Engineer: The target is anthranilate phosphoribosyltransferase from Thermoactinomycetaceae, with this sequence: MMFNLIKEVGRGKKGAKNLSYEQARTGAEQIISGRATPAQIGAFLVAERIKMESADEILSFVDALRERIIRHPIPNSLDCAGPYDGRRKSFLATLPVAFVLAADGLPVTLHGCRTLPPKFGSTALDLFHSLKLYPDRCSPEALQTAADQTRFLFVPAERWCPPLADLRHLREEIGIRTLFNTAEKLLRYSDAPLQTVGVFHQTAVEKMQVLLTRIGVRRGLIVQGVDGSEDLPVNRRARITVVQGDNSQSMVLDPADYGFNDGELPVLEWTIEKQATHLLEVLEGQKSSTHRNMVIWNSGIRLWFAERVGTIEEGMERATQLLDDGLALERFQRWSKQIEAAASQSVDTSSPPPERA

The starting binder is an 83-residue minibinder: MSRSRNGRPTAFDRMTPRQRRRLERLVRRERRRAADDPDLRLSLLIIQRGIANGNGQAIVKTLRKLAALGYTPTVRRVRRIAS

Predicted complex (target, then binder):
């Protein structure tokens, strides 16, 4: 079974063809259920990467993974899908943005795990661990309760989607980007009708439009952001594409038109400690700089995208006020208290949180 | 330190520190007066950010929008400080 699929996608550049949804779904079931061997999985993923995965091939894996997730539907919410392999060269603005949006009353879902290849960068979960917050030790019910009370849901993906945990070691051995790096962002743990997602290049925008439509997103924001993430830079123009139904509209957003004048960010390796320091500085208001500006910019754009305000300018005003009044910090603190209480009461001792490498 | 990534310099980029402080005070006062007028208030917020960040092009662009919306007295007062 699996070796026939590998033969089809591995024929070489001229002979390799995209699998049908049904063929790819069969392969996904074999890989996710553990029936495929490590050699078969590795060969398939690398061949797919070289061939360039089709939307049907990615969707087949999304659907198979999605049958195995824990779900907490949150109507009228926004899913901010960031790279699971983390950040090396950019500030994780989406994390403080999520608390600004939650403070406005917009429910937000983030999801992820410990860092992954190829980047092995800093992730939101790694950041929480550095702050002694362990959402991956909390029951699904405790995380749902925290989300209901604070409007912020963080999904520990390897707990809520066990096949991703099962595949971690193999993905670390392969070491390159695979279709899982795309599929894992699209599982819609909260069934959010709104989703942001990053792409590196314009050529990926059409595939992402198809994927967002096929997984049932009502309105999507595709961002050509920093490092291919959902975060727009505050020091240069970036292209976005708004997808709704059969329609899409692309535009270039220039933060300079909104009064920003931030220079080029230094090329630095972002450690988890630097990420945590800047997160807290932005939320606490102790230091305002490019990072605060990036949070205001991205918050304003996402409030506008979510139709909570009529213009990006209005969204930026609201984000600024929520930061200055300490309401985003209050939201972070309320969520953190719920996580601390829930993690100390953990009922799942058979699967302790992974130790970081 | 401001970087010149925002296009050609404007009169607002050439303000003395005294002019800049005067403009900051004017914009704060006009924003308070405009509390119930979102079109003016949000535009003045962009201008305020442009002053703080040394982004004269954003100020000029926003003043053009305000003039088109009929806020001529405010536009004249802002321009006069940088002249």
């Amino acid at each position: 079974m699996m070796f026939n699929l590998i033969k089809e996608v591995g024929r070489g550049k001229k002979g390799a063809k995209n699998l049908s949804y049904e063929q790819a779904r069969t392969g996904a079931e074999q890989i996710i259920s553990g029936r495929a061997t490590p050699a078969q999985i590795g060969a398939f993923l690398v061949a797919e990467r070289i061939k360039m995965e089709s939307a049907d091939e990615i969707l087949s894996f999304v659907d198979a993974l999605r049958e195995r997730i824990i779900r907490h539907p949150i109507p009228n919410s926004l899913d901010c899908a960031g790279p699971y392999d983390g950040r090396r060269k950019s500030f994780l603005a989406t994390l403080p943005v999520a608390f600004v949006l939650a403070a406005d009353g917009l429910p937000v879902t983030l999801h992820g795990c410990r860092t992954l290849p190829p980047k092995f960068g800093s992730t939101a979960l790694d950041l929480f661990h550095s702050l002694k917050l362990y959402p991956d030790r909390c029951s699904p019910e405790a995380l749902q309760t925290a989300a209901d009370q604070t409007r912020f849901l963080f999904v520990p993906a390897e707990r809520w989607c066990p096949p991703l945990a099962d595949l971690r070691h193999l993905r670390e051995e392969i070491g390159i980007r695979t279709l899982f790096n795309t599929a894992e962002k699209l599982l819609r743990y909260s069934d959010a009708p709104l989703q942001t997602v990053g792409v590196f290049h314009q050529t990926a925008v059409e595939k992402m439009q198809v994927l967002l439509t096929r997984i049932g997103v009502r309105r999507g924001l595709i961002v050509q952001g920093v490092d291919g993430s959902e975060d727009l830079p505050v020091n240069r123009r970036a292209r976005i594409t708004v997808v709704q139904g059969d329609n899409s509209q692309s535009m270039v957003l220039d933060p300079a038109d909104y009064g920003f004048n931030d220079g080029e960010l230094p090329v630095l390796e972002w450690t988890i400690e630097k990420q945590a320091t800047h997160l807290l500085e932005v939320l606490e208001g102790q230091k305002s700089s490019t990072h605060r500006n990036m949070v205001i910019w991205n918050s304003g754009i996402r409030l506008w995208f979510a139709e909570r305000v009529g213009t990006i300018e209005e969204g930026m005003e609201r984000a600024t006020q929520l930061l200055d009044d300490g309401l985003a910090l209050e939201r972070f603190q309320r969520w953190s208290k719920q996580i601390e209480a829930a993690a100390s009461q953990s009922v799942d001792t058979s699967s302790p949180p992974p130790e970081r490498a | 330190m401001s970087r010149s990534r925002n296009g050609r310099p404007t009169a607002f980029d050439r303000m003395t520190p005294r002019q800049r402080r005067r403009l900051e005070r004017l914009v704060r006062r006009e924003r308070r007066r405009a509390a119930d007028d979102p079109d003016l208030r949000l535009s003045l917020l962009i201008i305020q950010r442009g002053i703080a960040n040394g982004n004269g092009q954003a100020i000029v662009k926003t003043l053009r929008k305000l003039a088109a919306l009929g806020y001529t007295p405010t536009v004249r007062r802002v321009r006069r400080i940088a002249s």

Analyst: All the structures and outcomes here are computed predictions, not laboratory measurements.

Engineer: Is Gly50Ala in the binder predicted to be a gain-of-affinity mutation?

Analyst: No, predicted affinity drops sharply. Gly50, in the binder's second helix, only grazes target Gly259, as does alanine. Elsewhere, binder Arg5 gains a salt bridge to target Asp254, while binder Asn55 stops resting against Gly259. There may be too little room for a methyl group, though the contacts hardly explain so large a loss.

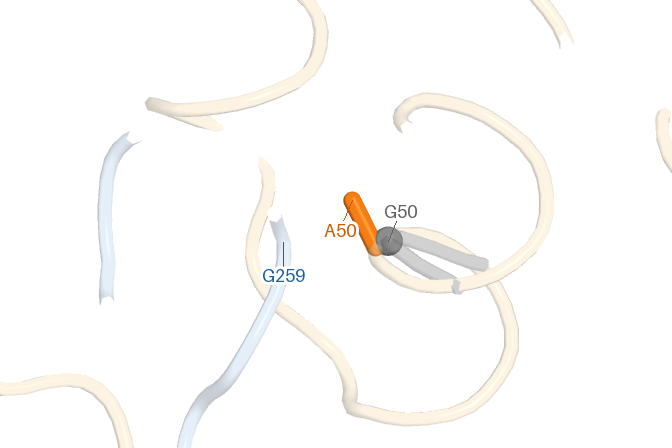
Gly50Ala beside target Gly259, with the old side chain gray, the new one orange and target residues blue. Here and below, any dashes link polar atoms that lie close in one sampled model; the text counts only contacts that most of the models share.

Engineer: Could Arg64Glu give the binder a tighter hold on the target?

Analyst: No, the predicted hold stays similar. Neither residue makes lasting contact with the target from this spot in the third helix, which probably explains why reversing the charge matters so little. The starting design remains the running best.

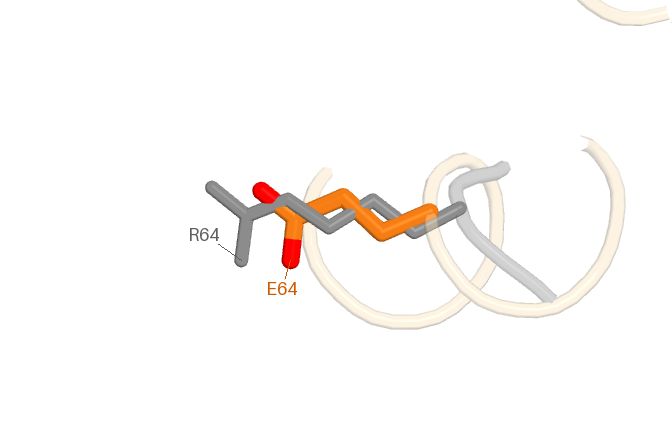
Arg64Glu, with no target residue near enough to be drawn.

Engineer: Is Arg49Leu likely to make the binder stickier toward the target?

Analyst: Yes, it is predicted to be stickier. In the second helix, Arg49 hydrogen-bonds to the backbone of target Tyr258 and lies against Gly259 and Phe260. Leucine keeps only the Gly259 contact, but binder Asn53 now packs against target Phe260 and hydrogen-bonds to Asn293. The shorter side chain may let its neighbour settle in. This becomes the running best.

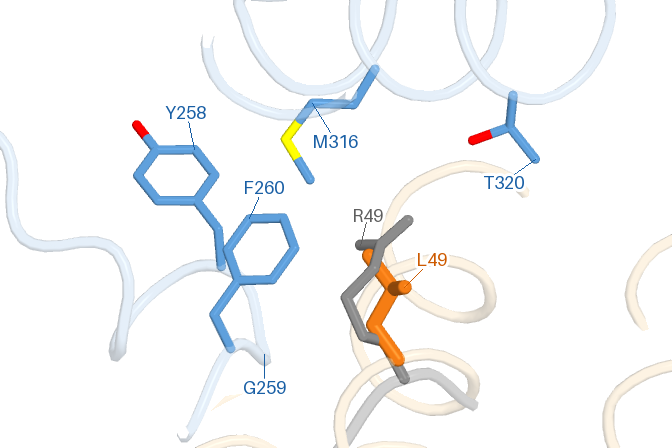
Arg49Leu with target Tyr258, Gly259, Phe260, Met316 and Thr320.

Engineer: Is the interaction with the target likely to be reinforced by adding Leu45Tyr?

Analyst: Yes, the prediction has it greatly reinforced. Leu45, also in the second helix, touches only target Glu317. Tyrosine packs against Met316, Glu317 and Thr320, and hydrogen-bonds to Thr320 and the Met316 backbone. Its ring apparently covers more of this target helix while placing a hydroxyl within reach of polar partners. The running best now carries Leu45Tyr/Arg49Leu.

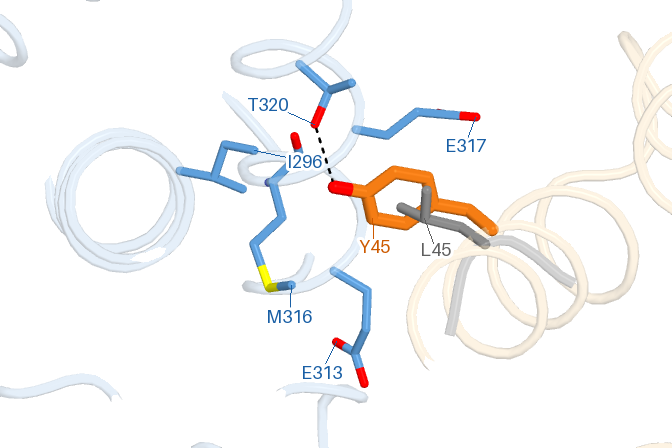
Leu45Tyr with target Ile296, Glu313, Met316, Glu317 and Thr320.

Engineer: How does the Gly54Tyr variant stack up against the running best on binding?

Analyst: Far behind it, by prediction. Gly54 sits in the loop after the second helix, where its backbone hydrogen-bonds to target Asn261. The tyrosine variant cannot be placed on the target with confidence, so its contacts are unknown. The loop may need glycine's small size or its access to unusual backbone angles.

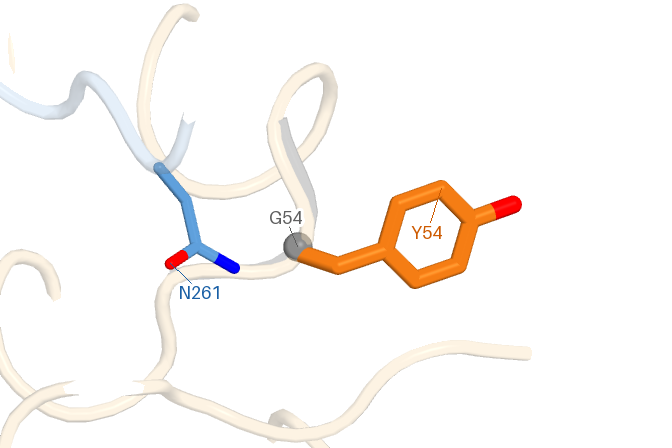
Gly54Tyr laid onto the earlier design's pose, near target Asn261.

Engineer: Does the Leu42Lys variant bind the target more tightly than the running best?

Analyst: No, binding is predicted to be weaker. From the second helix, Leu42 nestles against target Glu313, Glu314 and Glu317. Lysine keeps the first two and forms a salt bridge with Glu314, but loses Glu317. Glutamates have nonpolar stems as well as charged tips, and covering those stems seems worth more here than pairing a charge.

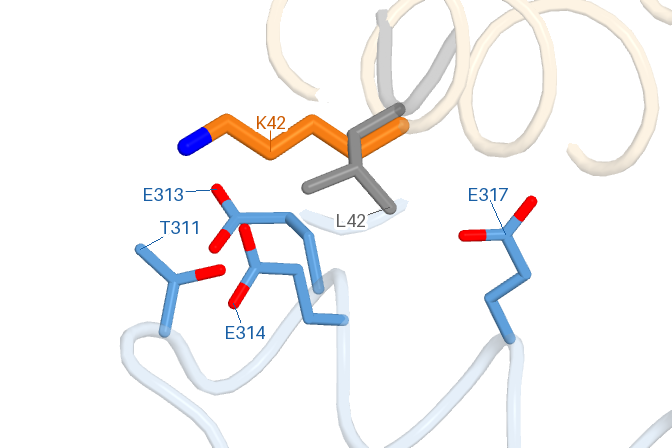
Leu42Lys with target Thr311, Glu313, Glu314 and Glu317.

Engineer: Would Asn55Arg be a gain-of-affinity mutation?

Analyst: No, it greatly reduces computed affinity. Binder loop residue Asn55 hydrogen-bonds to the backbones of target Ala256 and Phe260 and touches Gly259 and Asn261. Arginine keeps the Phe260 bond and adds packing and a salt bridge to Asp262, but gives up Ala256. Binder Gly54 also loses its bond to Asn261, and binder Arg5 ends up near the like charge of target Arg237. The longer side chain appears to disturb a precise fit between loops.

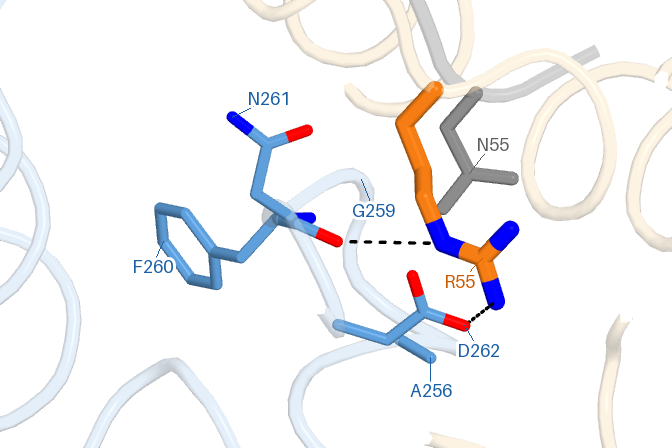
Asn55Arg with target Ala256, Gly259, Phe260, Asn261 and Asp262.

Engineer: Could Gly54Thr tighten the binder's hold?

Analyst: No, a much looser hold is expected. As with tyrosine, no reliable bound arrangement emerges, so the fate of the backbone bond to target Asn261 is unclear. Threonine is far smaller than tyrosine, which strengthens the inference that this loop depends on glycine itself.

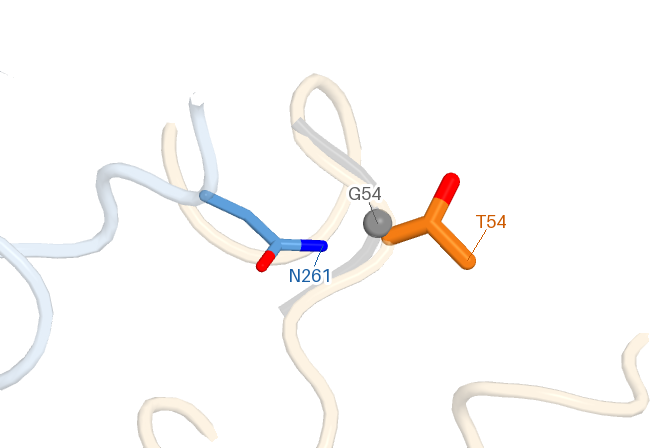
Gly54Thr laid onto the earlier design's pose, near target Asn261.

Engineer: Is Asn55Leu likely to make the binder stickier?

Analyst: No, it is predicted to be far less sticky, and its position on the target is too uncertain to read contacts from. Leucine is close to asparagine in size, but its side chain cannot hydrogen-bond to the backbone of target Ala256 or Phe260. Taken with arginine, this suggests the site needs both short reach and a polar tip.

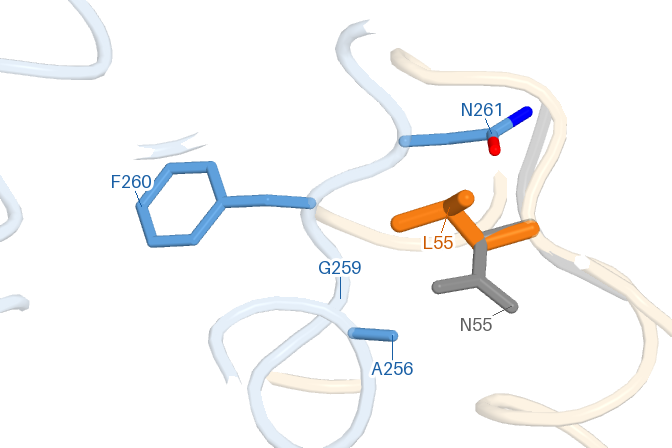
Asn55Leu laid onto the earlier design's pose, with target Ala256, Gly259, Phe260 and Asn261.

Engineer: Is the interaction likely to be reinforced by Arg5Ser?

Analyst: No, the prediction leaves it about as it is. Arg5, in the binder's N-terminal loop, only brushes target Asn261 and Asp262, and serine makes no persistent contact. Such a glancing touch presumably contributes little. The running best keeps arginine.

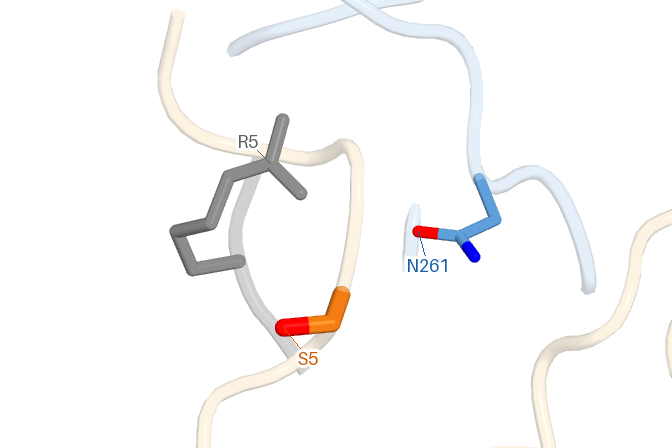
Arg5Ser near target Asn261, with the old binder laid onto the new pose.

Engineer: How does the Arg3Lys variant compare with the running best?

Analyst: Roughly level in predicted binding. Arg3, in the same loop, skims target Asn235 and Glu264, whereas lysine finds no stable partner. The charge is preserved and little contact is at stake, which fits the outcome. Lysine is not carried forward.

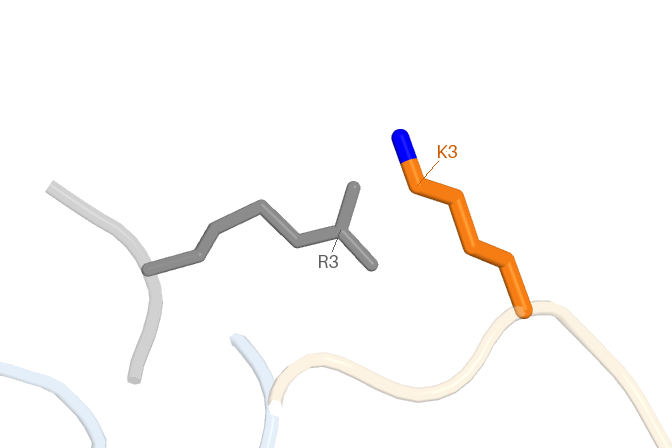
Arg3Lys, with the old binder laid onto the new pose and no target residue near enough to be drawn.

Engineer: Does the Leu42Asn variant bind more tightly than the running best?

Analyst: No, modelled binding is much weaker. Asparagine hydrogen-bonds to target Thr311 and Glu314 and still touches Glu313 and Glu314, but lacks leucine's contact with Glu317. Other packing goes too: binder Arg41 against target Glu317, binder Tyr45 against Thr320, and binder Asn53 against Phe260. Leucine may help seat the whole helix, a role the new hydrogen bonds do not seem to replace.

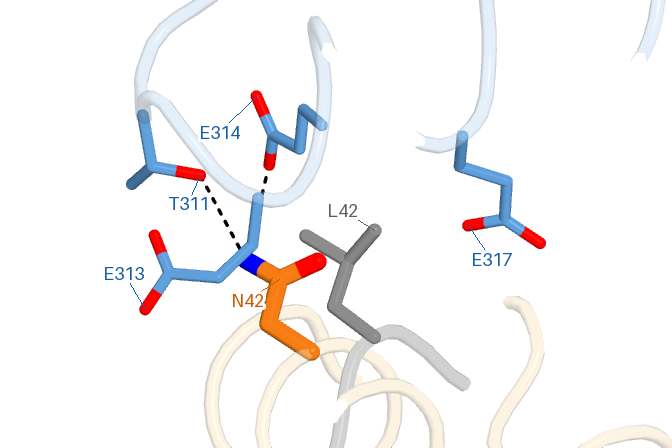
Leu42Asn with target Thr311, Glu313, Glu314 and Glu317.

Engineer: Is Leu42His a gain-of-affinity mutation?

Analyst: No, predicted affinity falls steeply. Of the three target glutamates that leucine touches, histidine reaches only Glu314. Lysine, asparagine and histidine are all more polar than leucine and all lose the Glu317 contact, so a branched, nonpolar side chain seems to suit this patch better.

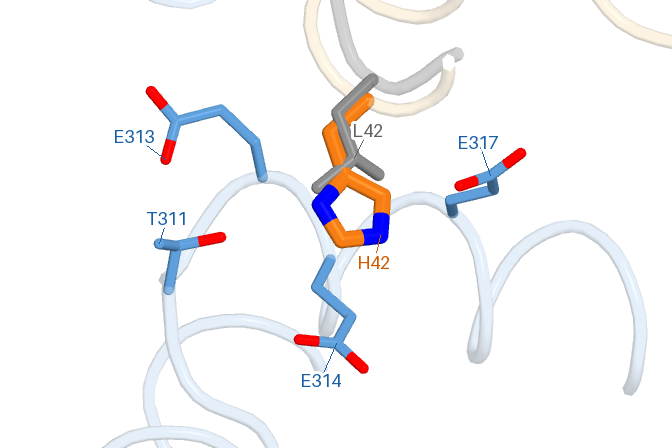
Leu42His with target Thr311, Glu313, Glu314 and Glu317.

Engineer: Could Asn6His give the binder a tighter hold?

Analyst: No, the computed hold stays similar. Asn6, in the N-terminal loop, hydrogen-bonds to target Asn261. Histidine keeps that bond and adds packing against Ala256 and Asn261, but the extra contact brings no clear benefit, so asparagine stays.

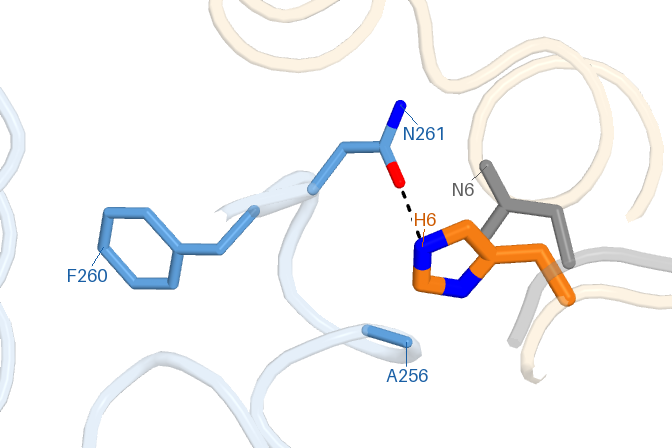
Asn6His with target Ala256, Phe260 and Asn261.

Engineer: Which design comes out best overall?

Analyst: Leu45Tyr/Arg49Leu, which is predicted to bind far better than the starting design and has a confidently modelled interface. Its sequence is: MSRSRNGRPTAFDRMTPRQRRRLERLVRRERRRAADDPDLRLSLYIIQLGIANGNGQAIVKTLRKLAALGYTPTVRRVRRIAS

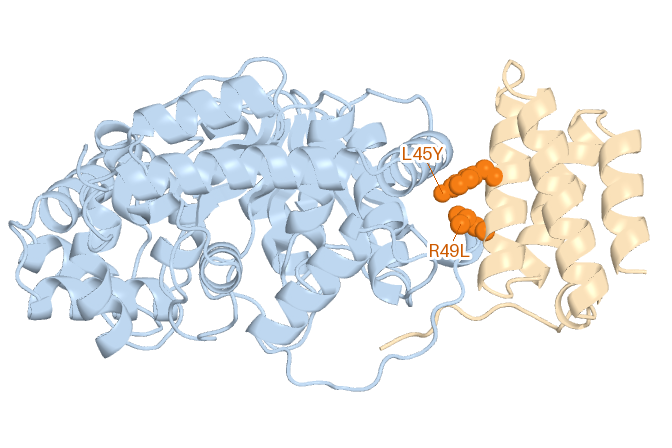
The whole final complex, with the target pale blue, the binder pale orange and the side chains that differ from the start as orange spheres.

Engineer: What does this target want from a binder?

Analyst: The predictions favor a binder that fits two neighbouring surfaces. On the target helix from Glu313 to Thr320, they favor nonpolar leucine at binder position 42 and tyrosine at 45, which combines packing with hydrogen bonds. Binder Ile46 adds packing against target Tyr258 and Glu313. Binder Arg31 and Arg41 form salt bridges with target Glu317, as binder Lys61 does with Asp257, though none of these four positions is varied here.

Along the target stretch from Ala256 to Asn261, they favor compact residues and hydrogen bonds to the backbone: leucine over arginine at binder position 49, glycine at 50 and 54, and asparagine at 55, with Asn53 adding further bonds. The mutations tried at 3, 5, 6 and 64 make little predicted difference.

The predictions argue against adding side chains at those two glycines, replacing Asn55 with something long or nonpolar, and putting polar residues at 42. Although the target surface is acidic, a new salt bridge does not appear to make up for lost packing or lost backbone hydrogen bonds.